A nanobody against the antitermination protein NusG: substitutions at the binding site and their predicted effects

The most distinctive residue of this site is a glutamate near the end of a surface helix of the target, where the third binding loop of the nanobody folds around it. The target is NusG from Flavobacteriales, a member of a family of transcription factors that associate with RNA polymerase. The binder is a single-domain antibody, a VHH, and both chains are numbered sequentially from their first residue.

Target sequence (NusG): MSWYALQTKPRNEKKVARVLEILGIIVYCPLITEIYQWSDRKKKIVRPLIPSYIFLKLDAHQYNLVFDVPGVVRYLFWQGKPAVVRDSEIEVMKIWLSDEIIDAKVENLQPGDVFKVSKGLFKGKEGIVYEVNKNRVQLLLKEFGIKITITRKQRKKVFS

Starting nanobody sequence: QVQLVESGGGLVQSGDSLRLSCTASGRSLSNFARGWYRQAPGKRRELVADISNLGGASYADSVKGRFTISRDNTKDTVYLQMNSLKPEDTAVYYCNAMLGSTGERYWGKGTQVTVSS

Folding the sequences together gives this model.
Amino acid sequence: MSWYALQTKPRNEKKVARVLEILGIIVYCPLITEIYQWSDRKKKIVRPLIPSYIFLKLDAHQYNLVFDVPGVVRYLFWQGKPAVVRDSEIEVMKIWLSDEIIDAKVENLQPGDVFKVSKGLFKGKEGIVYEVNKNRVQLLLKEFGIKITITRKQRKKVFS
Amino acid sequence: QVQLVESGGGLVQSGDSLRLSCTASGRSLSNFARGWYRQAPGKRRELVADISNLGGASYADSVKGRFTISRDNTKDTVYLQMNSLKPEDTAVYYCNAMLGSTGERYWGKGTQVTVSS
């Protein structure tokens, strides 16, 4: 049971995810809520955390079904095979990107990031998850080549 | 307003079966993925099983072959048939509905399952 990363056309992430869900594929489009002060009001904007990518949980026989959907580009590949994201990595994103206002940062993996994983908690046998403290987690999606850092903010500061 | 209500939990002995139900009200969730999670004391909430809107199911390794998830969209209900229960299956079981394209999700309040040896 594995998650795959699917590249979409820019700003098509949610549309593609919706169509794939209608086709019966379990999909996850990680979203972040941002609050902007616009003149005399606040506005919530919901955006994909990782532009142009969504995650799919499917069996191998469903692999090619996605290409019937407008806006699909390709699967992400790593070392000649489709990149795989672990269930535990997806669940950490779902939990930490919940309804609360949070700060999330996506960066390319750096050489030192691998050494931090060796010092972390051993909870992520299926993936690389490093809980820095109660308010901060790092996900090292090695086959994606990125690091995601999610930080919870104090609730009284969320609506600035 | 959407509500998910679990039922079917209880105290049973090792080897027994239970069937959990989770019924949605307030709107149709037929297009949502549905699932069952569980949380034992002192442990993280874990996915037990999920099922797509068209019936494609997946299971945690610890329950494969013993648990079966199914759904009845005409009743907005998802089921978890739990056979050959073990003490390690003891947990609060939560049903879930999620539309992954929007992040819209709903949780039940949970039902206790206790398996004695």

That glutamate is Glu21 of the target. In the starting model, the binder's Gly100 and Ser101, both in CDR3, hydrogen-bonded to it through their backbones, the Ser101 side chain added another hydrogen bond, and Leu99 lay against it. Asn53 in CDR2 reached its backbone. Nearby, the site offered a greasy patch (Leu23, Ile26, Tyr28, Leu31), the small Gly24, and a second helix carrying Glu91, Lys94 and Ser98. The binder's Asp50 formed a salt bridge with the target's Lys57, Tyr37 hydrogen-bonded to Glu91, and Arg105 to the backbone of Lys94. Every structure and every ranking below came from computation; nobody has measured whether these proteins bind. In each round, substitutions were made in the best design so far, called the reference, and the result was ranked against it by predicted binding.

The first round made a single substitution in CDR3, L99I. The variant ranked far lower than the reference, which stayed as it was. Leu99 had rested on the target's Glu21, and with isoleucine the model no longer settled on a trustworthy placement of the nanobody. The two side chains are equally greasy and equal in size, so the difference probably lies in their branching. The single contact does not by itself explain so large a drop.

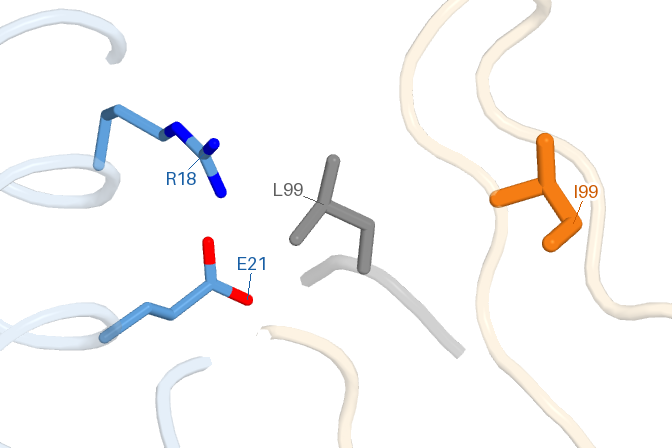
Close-up of L99I on the earlier design's pose, with the old side chain in gray, the new one in orange, and the target's Arg18 and Glu21 in blue. Only one of the repeated predictions is pictured each time, with dashes for its possible hydrogen bonds; some don't hold up in repeat predictions, and the text doesn't count them.

The second round combined three CDR3 substitutions, G100N/S101L/R105E. The combination ranked far lower, and the reference was kept. Gly100 had made backbone hydrogen bonds to Glu21 and Cys29 of the target, Ser101 had bonded to Glu21 and touched Ala17 and Arg18, and the Arg105 side chain had bonded to the backbone of Lys94. None of this could be relied on in the new model. Placing a glutamate near the target's Glu91 helix may have been unwelcome, but the three changes cannot be separated here.

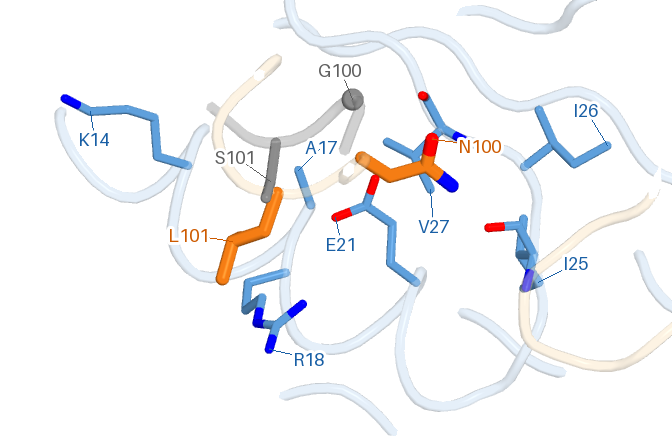
Close-up of G100N and S101L on the earlier design's pose, with the target's Lys14, Ala17, Arg18, Glu21 and Ile26 among the residues drawn.

Next came N53P, a single substitution in CDR2. It ranked far lower, so the reference did not change. The Asn53 side chain had hydrogen-bonded to the backbone of the target's Glu21. Proline has no polar side chain with which to make that bond, which is a likely part of the loss, and the modelled complex was no longer well defined.

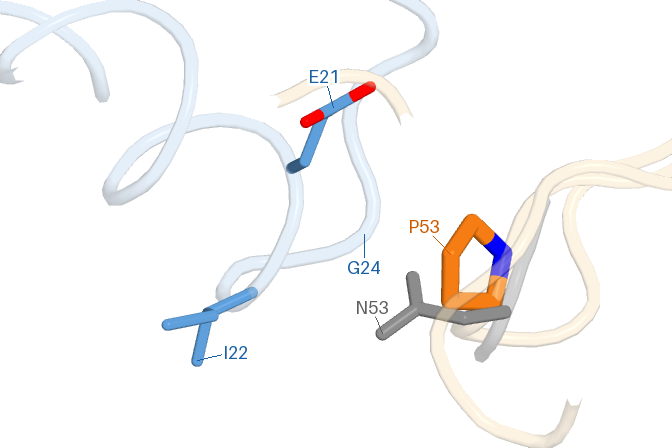
Close-up of N53P on the earlier design's pose, with the target's Glu21, Ile22 and Gly24.

The fourth round returned to CDR3 with G100P. This variant also ranked far lower and was set aside. Gly100 had joined the target through its backbone alone, at Glu21 and at Cys29. Proline lacks the backbone hydrogen that other residues carry and adds a ring where glycine has no side chain, so it was probably a poor fit for a position that works through its backbone. No dependable pose remained to show what replaced those bonds.

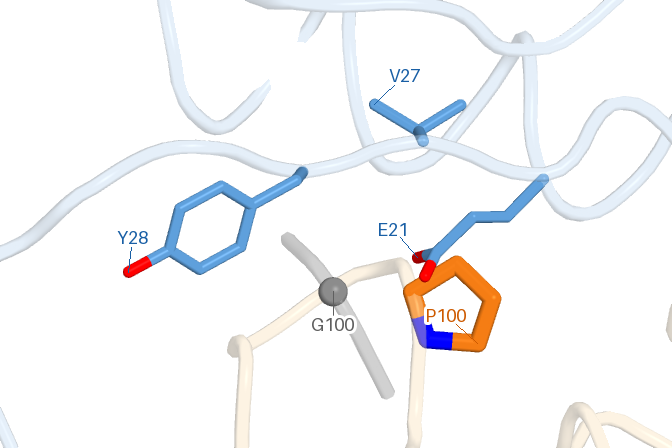
Close-up of G100P on the earlier design's pose, with the target's Glu21, Val27 and Tyr28.

The neighbouring residue was changed in the following round, by S101N. It ranked far lower, leaving the reference in place. Ser101 had touched the target's Ala17 and Arg18 while bonding to Glu21 through both its backbone and its side chain. Asparagine is also polar and can form hydrogen bonds, so its larger size is the more likely problem, although the uncertain model of the variant cannot confirm this.

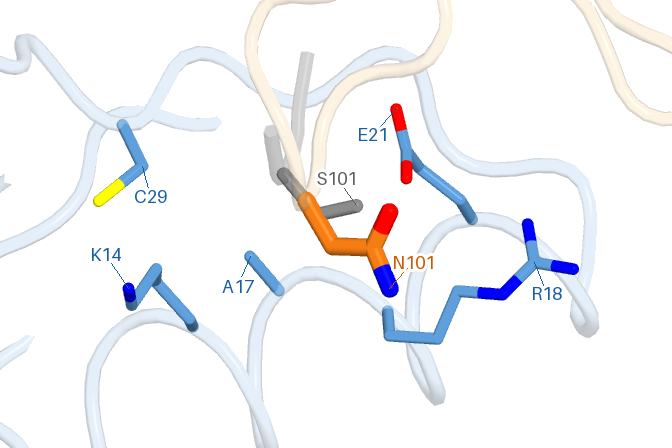
Close-up of S101N on the earlier design's pose, with the target's Lys14, Ala17, Arg18, Glu21 and Cys29.

Round six joined two CDR2 changes to one in CDR3: S52N/S58G/R105G. The trio ranked far lower, and the reference carried on unchanged. Ser52 had hydrogen-bonded to the backbone of the target's Gly24 and lain against that residue, Ser58 had touched Met1, and Arg105 had held the backbone of Lys94. Glycine at 58 and 105 has no side chain to make such contacts, which may have contributed. How the loss divides among the three is unknown.

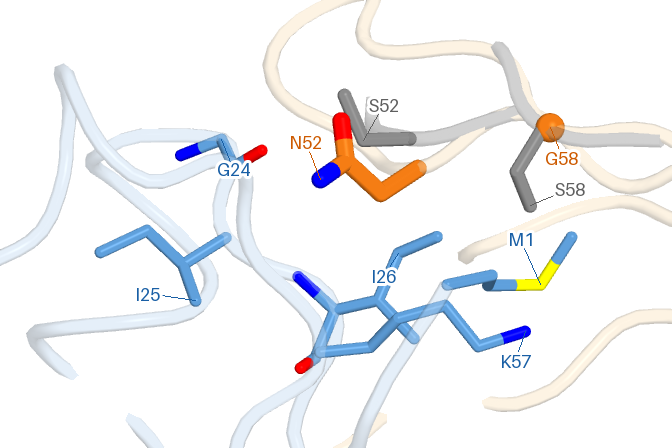
Close-up of S52N and S58G on the earlier design's pose, with the target's Met1, Gly24, Ile26 and Lys57 among the residues drawn.

In the seventh round, Gly100 was replaced again, this time by G100R. The variant ranked far lower and was not carried forward. The position had offered the target's Glu21 and Cys29 only backbone hydrogen bonds. Arginine's positive charge might have seemed suited to a glutamate, but its long side chain probably needed room that glycine had left free. The model gave no reliable arrangement for it.

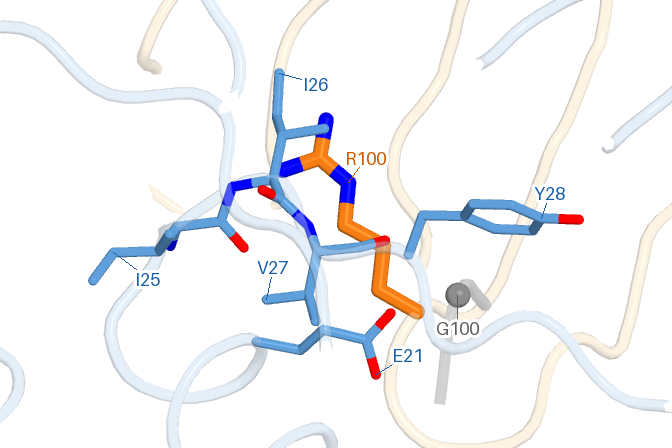
Close-up of G100R on the earlier design's pose, with the target's Glu21, Ile26, Val27 and Tyr28 among the residues drawn.

Round eight moved further along CDR3, to G103I. It ranked far lower, and the reference held. Gly103 had only grazed the target's Leu31, so no important contact was there to be lost. Isoleucine is greasy, as Leu31 is, yet the model lost its confident placement. The contacts do not explain the result; the added nonpolar bulk is a possible cause.

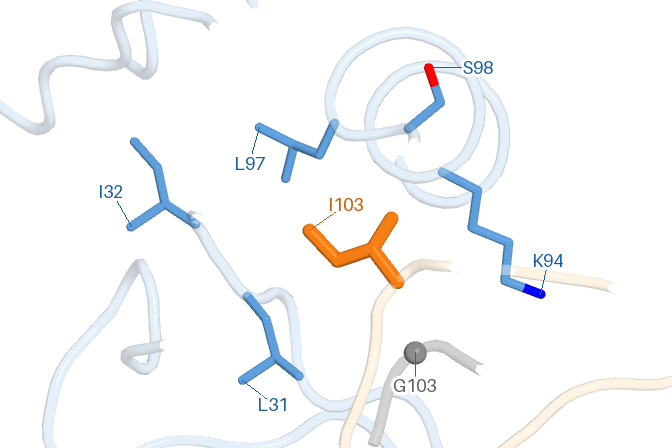
Close-up of G103I on the earlier design's pose, with the target's Leu31, Lys94, Leu97 and Ser98 among the residues drawn.

The ninth round combined N53P/Y59N/S101N, two CDR2 substitutions and one in CDR3. The combination ranked far lower and was dropped. It removed the Asn53 side chain that had bonded to the backbone of Glu21, and enlarged Ser101, which had bonded to the same target residue. N53P and S101N had each ranked far lower alone, so the result is consistent with those rounds. Tyr59 had made no steady contact with the target, and its share cannot be judged.

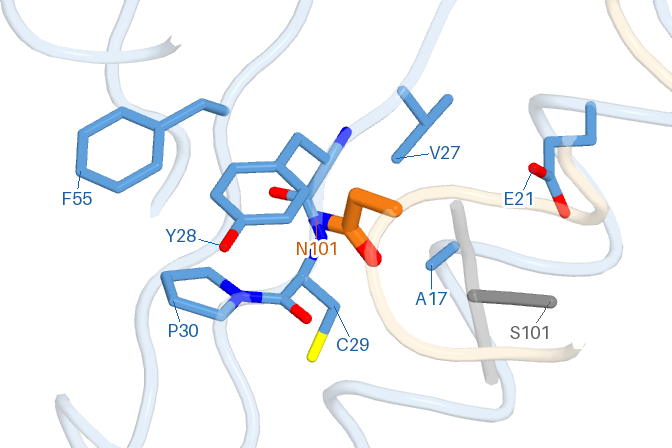
Close-up of S101N from the N53P/Y59N/S101N variant on the earlier design's pose, with the target's Ala17, Glu21, Tyr28 and Cys29 among the residues drawn.

Another triple followed, L54A in CDR2 with L99R and R105D in CDR3. L54A/L99R/R105D ranked far lower, and the reference was retained. Leu54 had covered the target's Leu23 and Gly24, Leu99 had rested on Glu21, and Arg105 had bonded to the backbone of Lys94. Alanine offers less greasy surface and aspartate reverses the charge at 105, either of which could have hurt. The round does not show which change mattered most.

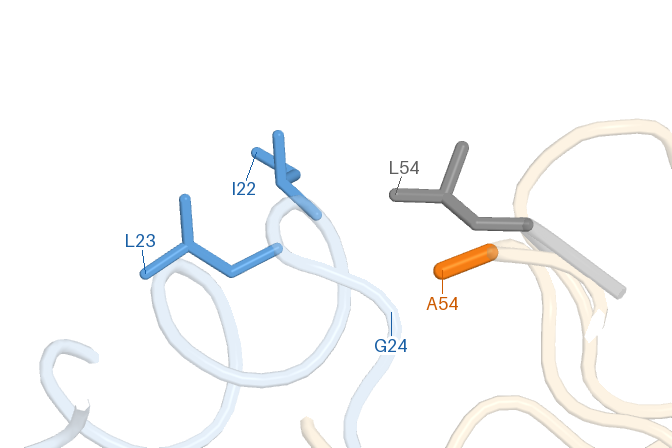
Close-up of L54A on the earlier design's pose, with the target's Ile22, Leu23 and Gly24.

Round eleven tried S101V by itself. It ranked far lower, and the reference was unchanged. Valine cannot replace the serine side chain's hydrogen bond to the target's Glu21, and it is bulkier beside Ala17 and Arg18. Since asparagine, which keeps a polar group, had fared just as badly here, size seems at least as important as polarity. The variant had no firmly predicted pose.

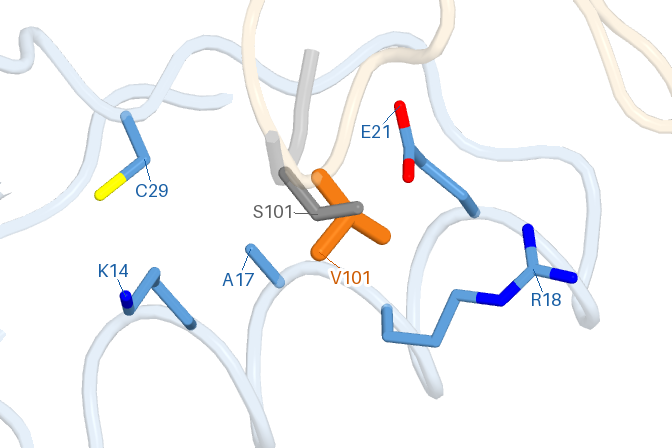
Close-up of S101V on the earlier design's pose, with the target's Lys14, Ala17, Arg18, Glu21 and Cys29.

The twelfth round placed an aromatic residue in CDR2, S52Y. The variant ranked far lower, so the starting sequence was still the reference. Ser52 had sat against the target's Gly24 and hydrogen-bonded to its backbone. Tyrosine also has a hydroxyl group but is much larger, and crowding is the likely difficulty. Its modelled position was too uncertain to read new contacts from.

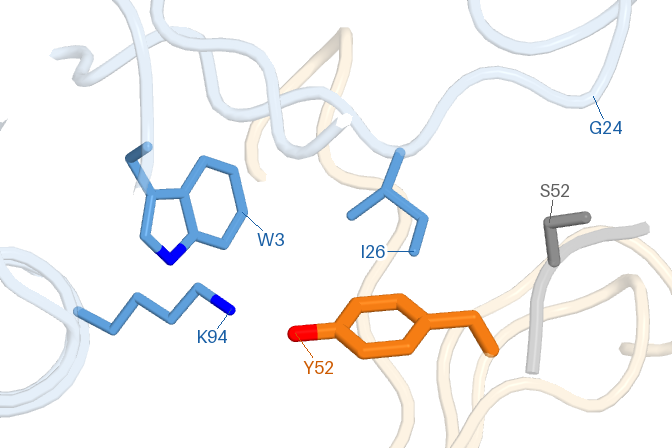
Close-up of S52Y, with the target's Trp3, Gly24, Ile26 and Lys94.

Next, Asn53 was changed alone once more, by N53R. It ranked far lower and did not displace the reference. Asn53 had used its side chain to bond to the backbone of the target's Glu21. Arginine can also form hydrogen bonds, and its charge is opposite to that of Glu21, so polarity alone does not account for the drop. The greater length of arginine is a plausible reason, but no confident complex was predicted.

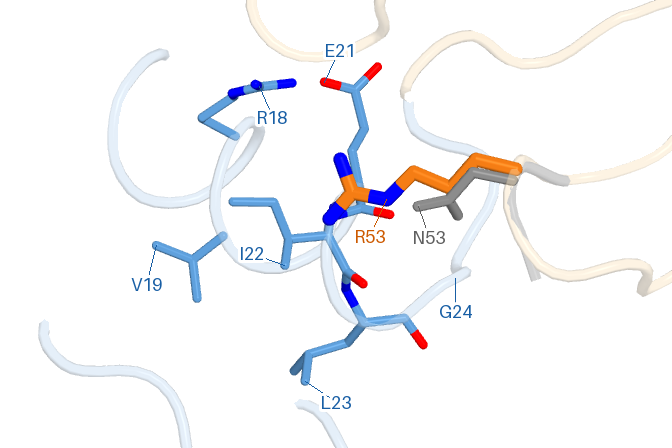
Close-up of N53R on the earlier design's pose, with the target's Arg18, Glu21, Ile22, Leu23 and Gly24 among the residues drawn.

Round fourteen combined D50S/M98F/R105I, the first in CDR2 and the others in CDR3. The combination ranked higher and became the new reference. Asp50 had formed a salt bridge with the target's Lys57, whereas Ser50 only brushed Ile26. Phe98 covered the same two residues as Met98 had, Tyr28 and Lys94. Ile105 gave up the arginine's bond to the backbone of Lys94 and grazed Ser98. An aromatic ring beside Tyr28 may have helped, but this round credits no single change.

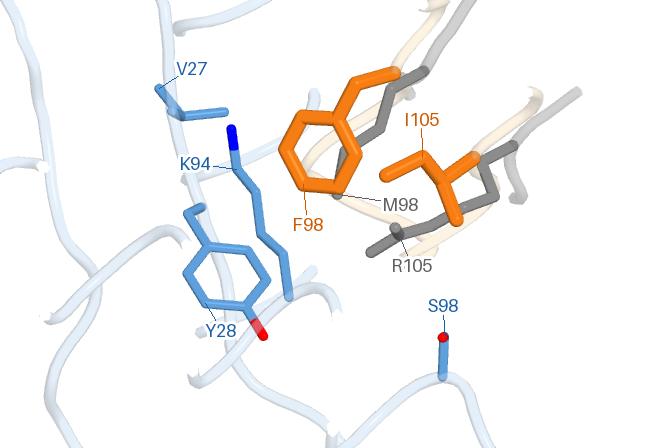
Close-up of M98F and R105I, with the target's Val27, Tyr28, Lys94 and Ser98.

On this new reference, CDR2 received L54T. The variant ranked lower, though the drop was smaller than in the earlier losing rounds, and the reference stayed. Leu54 had covered the target's Leu23 and Gly24; Thr54 kept Gly24 but lost Leu23. Threonine is smaller and less greasy, which plausibly weakened the predicted fit to this nonpolar spot.

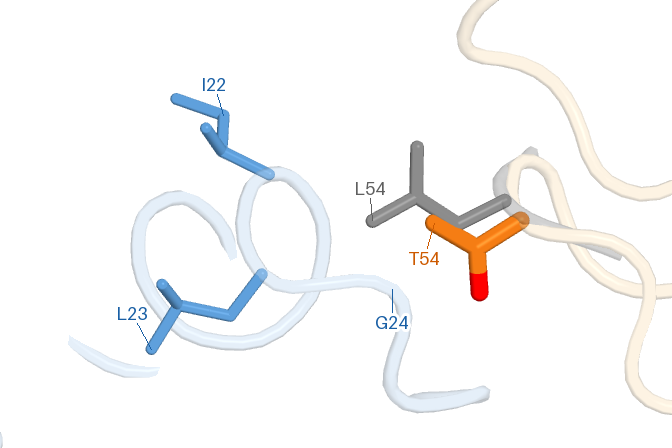
Close-up of L54T, with the target's Ile22, Leu23 and Gly24.

The following round changed one CDR3 residue, I105R, returning the arginine of the starting design. It ranked higher and was carried forward. Ile105 had only skimmed the target's Ser98, while Arg105 again hydrogen-bonded to the backbone of Lys94, a polar contact isoleucine's side chain cannot make. It follows that the earlier gain probably came from D50S, M98F or the two together, not from the isoleucine.

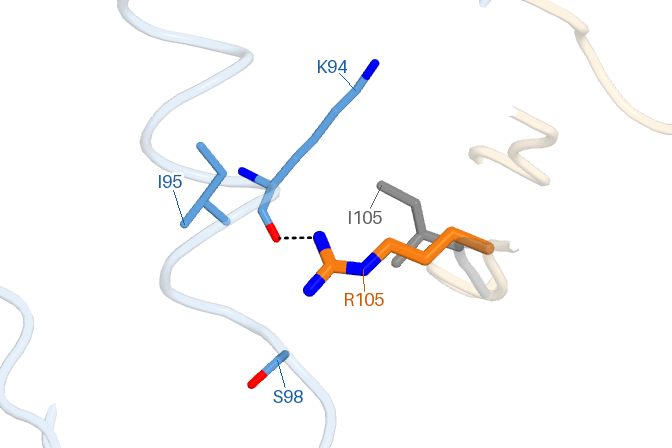
Close-up of I105R, with the target's Lys94, Ile95 and Ser98.

Round seventeen revisited Gly103 with G103N. It ranked higher and replaced the reference. Gly103 had made no steady contact with the target. The Asn103 side chain hydrogen-bonded to the backbones of Cys29 and Leu31 and lay against Leu31. Its polar group probably made the difference, since isoleucine, also larger than glycine, had ranked far lower here, albeit in the starting design.

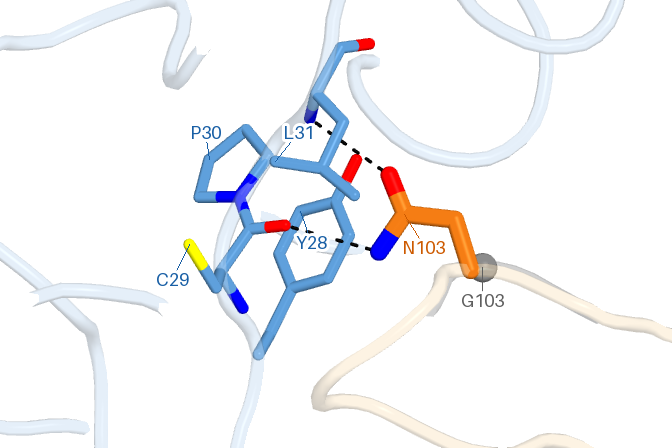
Close-up of G103N, with the target's Tyr28, Cys29, Pro30 and Leu31.

The overall best design was this last reference, which differs from the start by D50S/M98F/G103N. It ranked far higher than the starting design, and its complex was predicted with confidence.

Final nanobody sequence: QVQLVESGGGLVQSGDSLRLSCTASGRSLSNFARGWYRQAPGKRRELVASISNLGGASYADSVKGRFTISRDNTKDTVYLQMNSLKPEDTAVYYCNAFLGSTNERYWGKGTQVTVSS

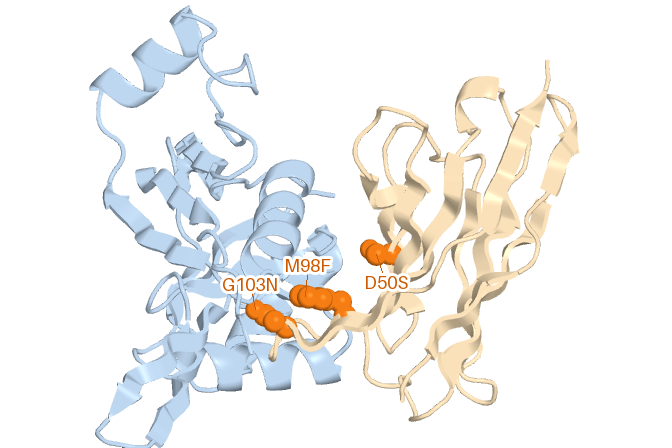
The whole final complex, with the target in pale blue, the binder in pale orange, and the side chains that differ from the start as orange spheres.

Taken together, the predictions favor a binder that keeps its CDR3 small and close around the target's Glu21. Position 100 should stay glycine: proline and arginine each ranked far lower alone, as did asparagine in a combination. Position 101 favors serine, small and able to hydrogen-bond; asparagine and valine both failed to keep a confident pose. Position 99 favors leucine, and even isoleucine was a poor substitute.

In CDR2, the predictions favor a small serine at 52, facing Gly24, and asparagine at 53, whose side chain reaches the backbone of the helix end. Tyrosine at 52, and proline or arginine at 53, are best avoided. Position 54 needs a greasy side chain large enough to cover Leu23, and threonine fell short.

Along the second helix and the neighbouring strand, arginine at 105 was preferred to isoleucine when compared directly, through its bond to the backbone of Lys94. Glycine and acidic residues at 105 appeared only in losing combinations, so the case against them is weaker. Asparagine at 103 is favored for its bonds to the backbones of Cys29 and Leu31, and isoleucine there is not. Phenylalanine at 98, against Tyr28 and Lys94, and serine at 50 belong to the best design, but they arrived together and their separate worth is unknown. The salt bridge to Lys57, at least, was not essential to a high predicted rank.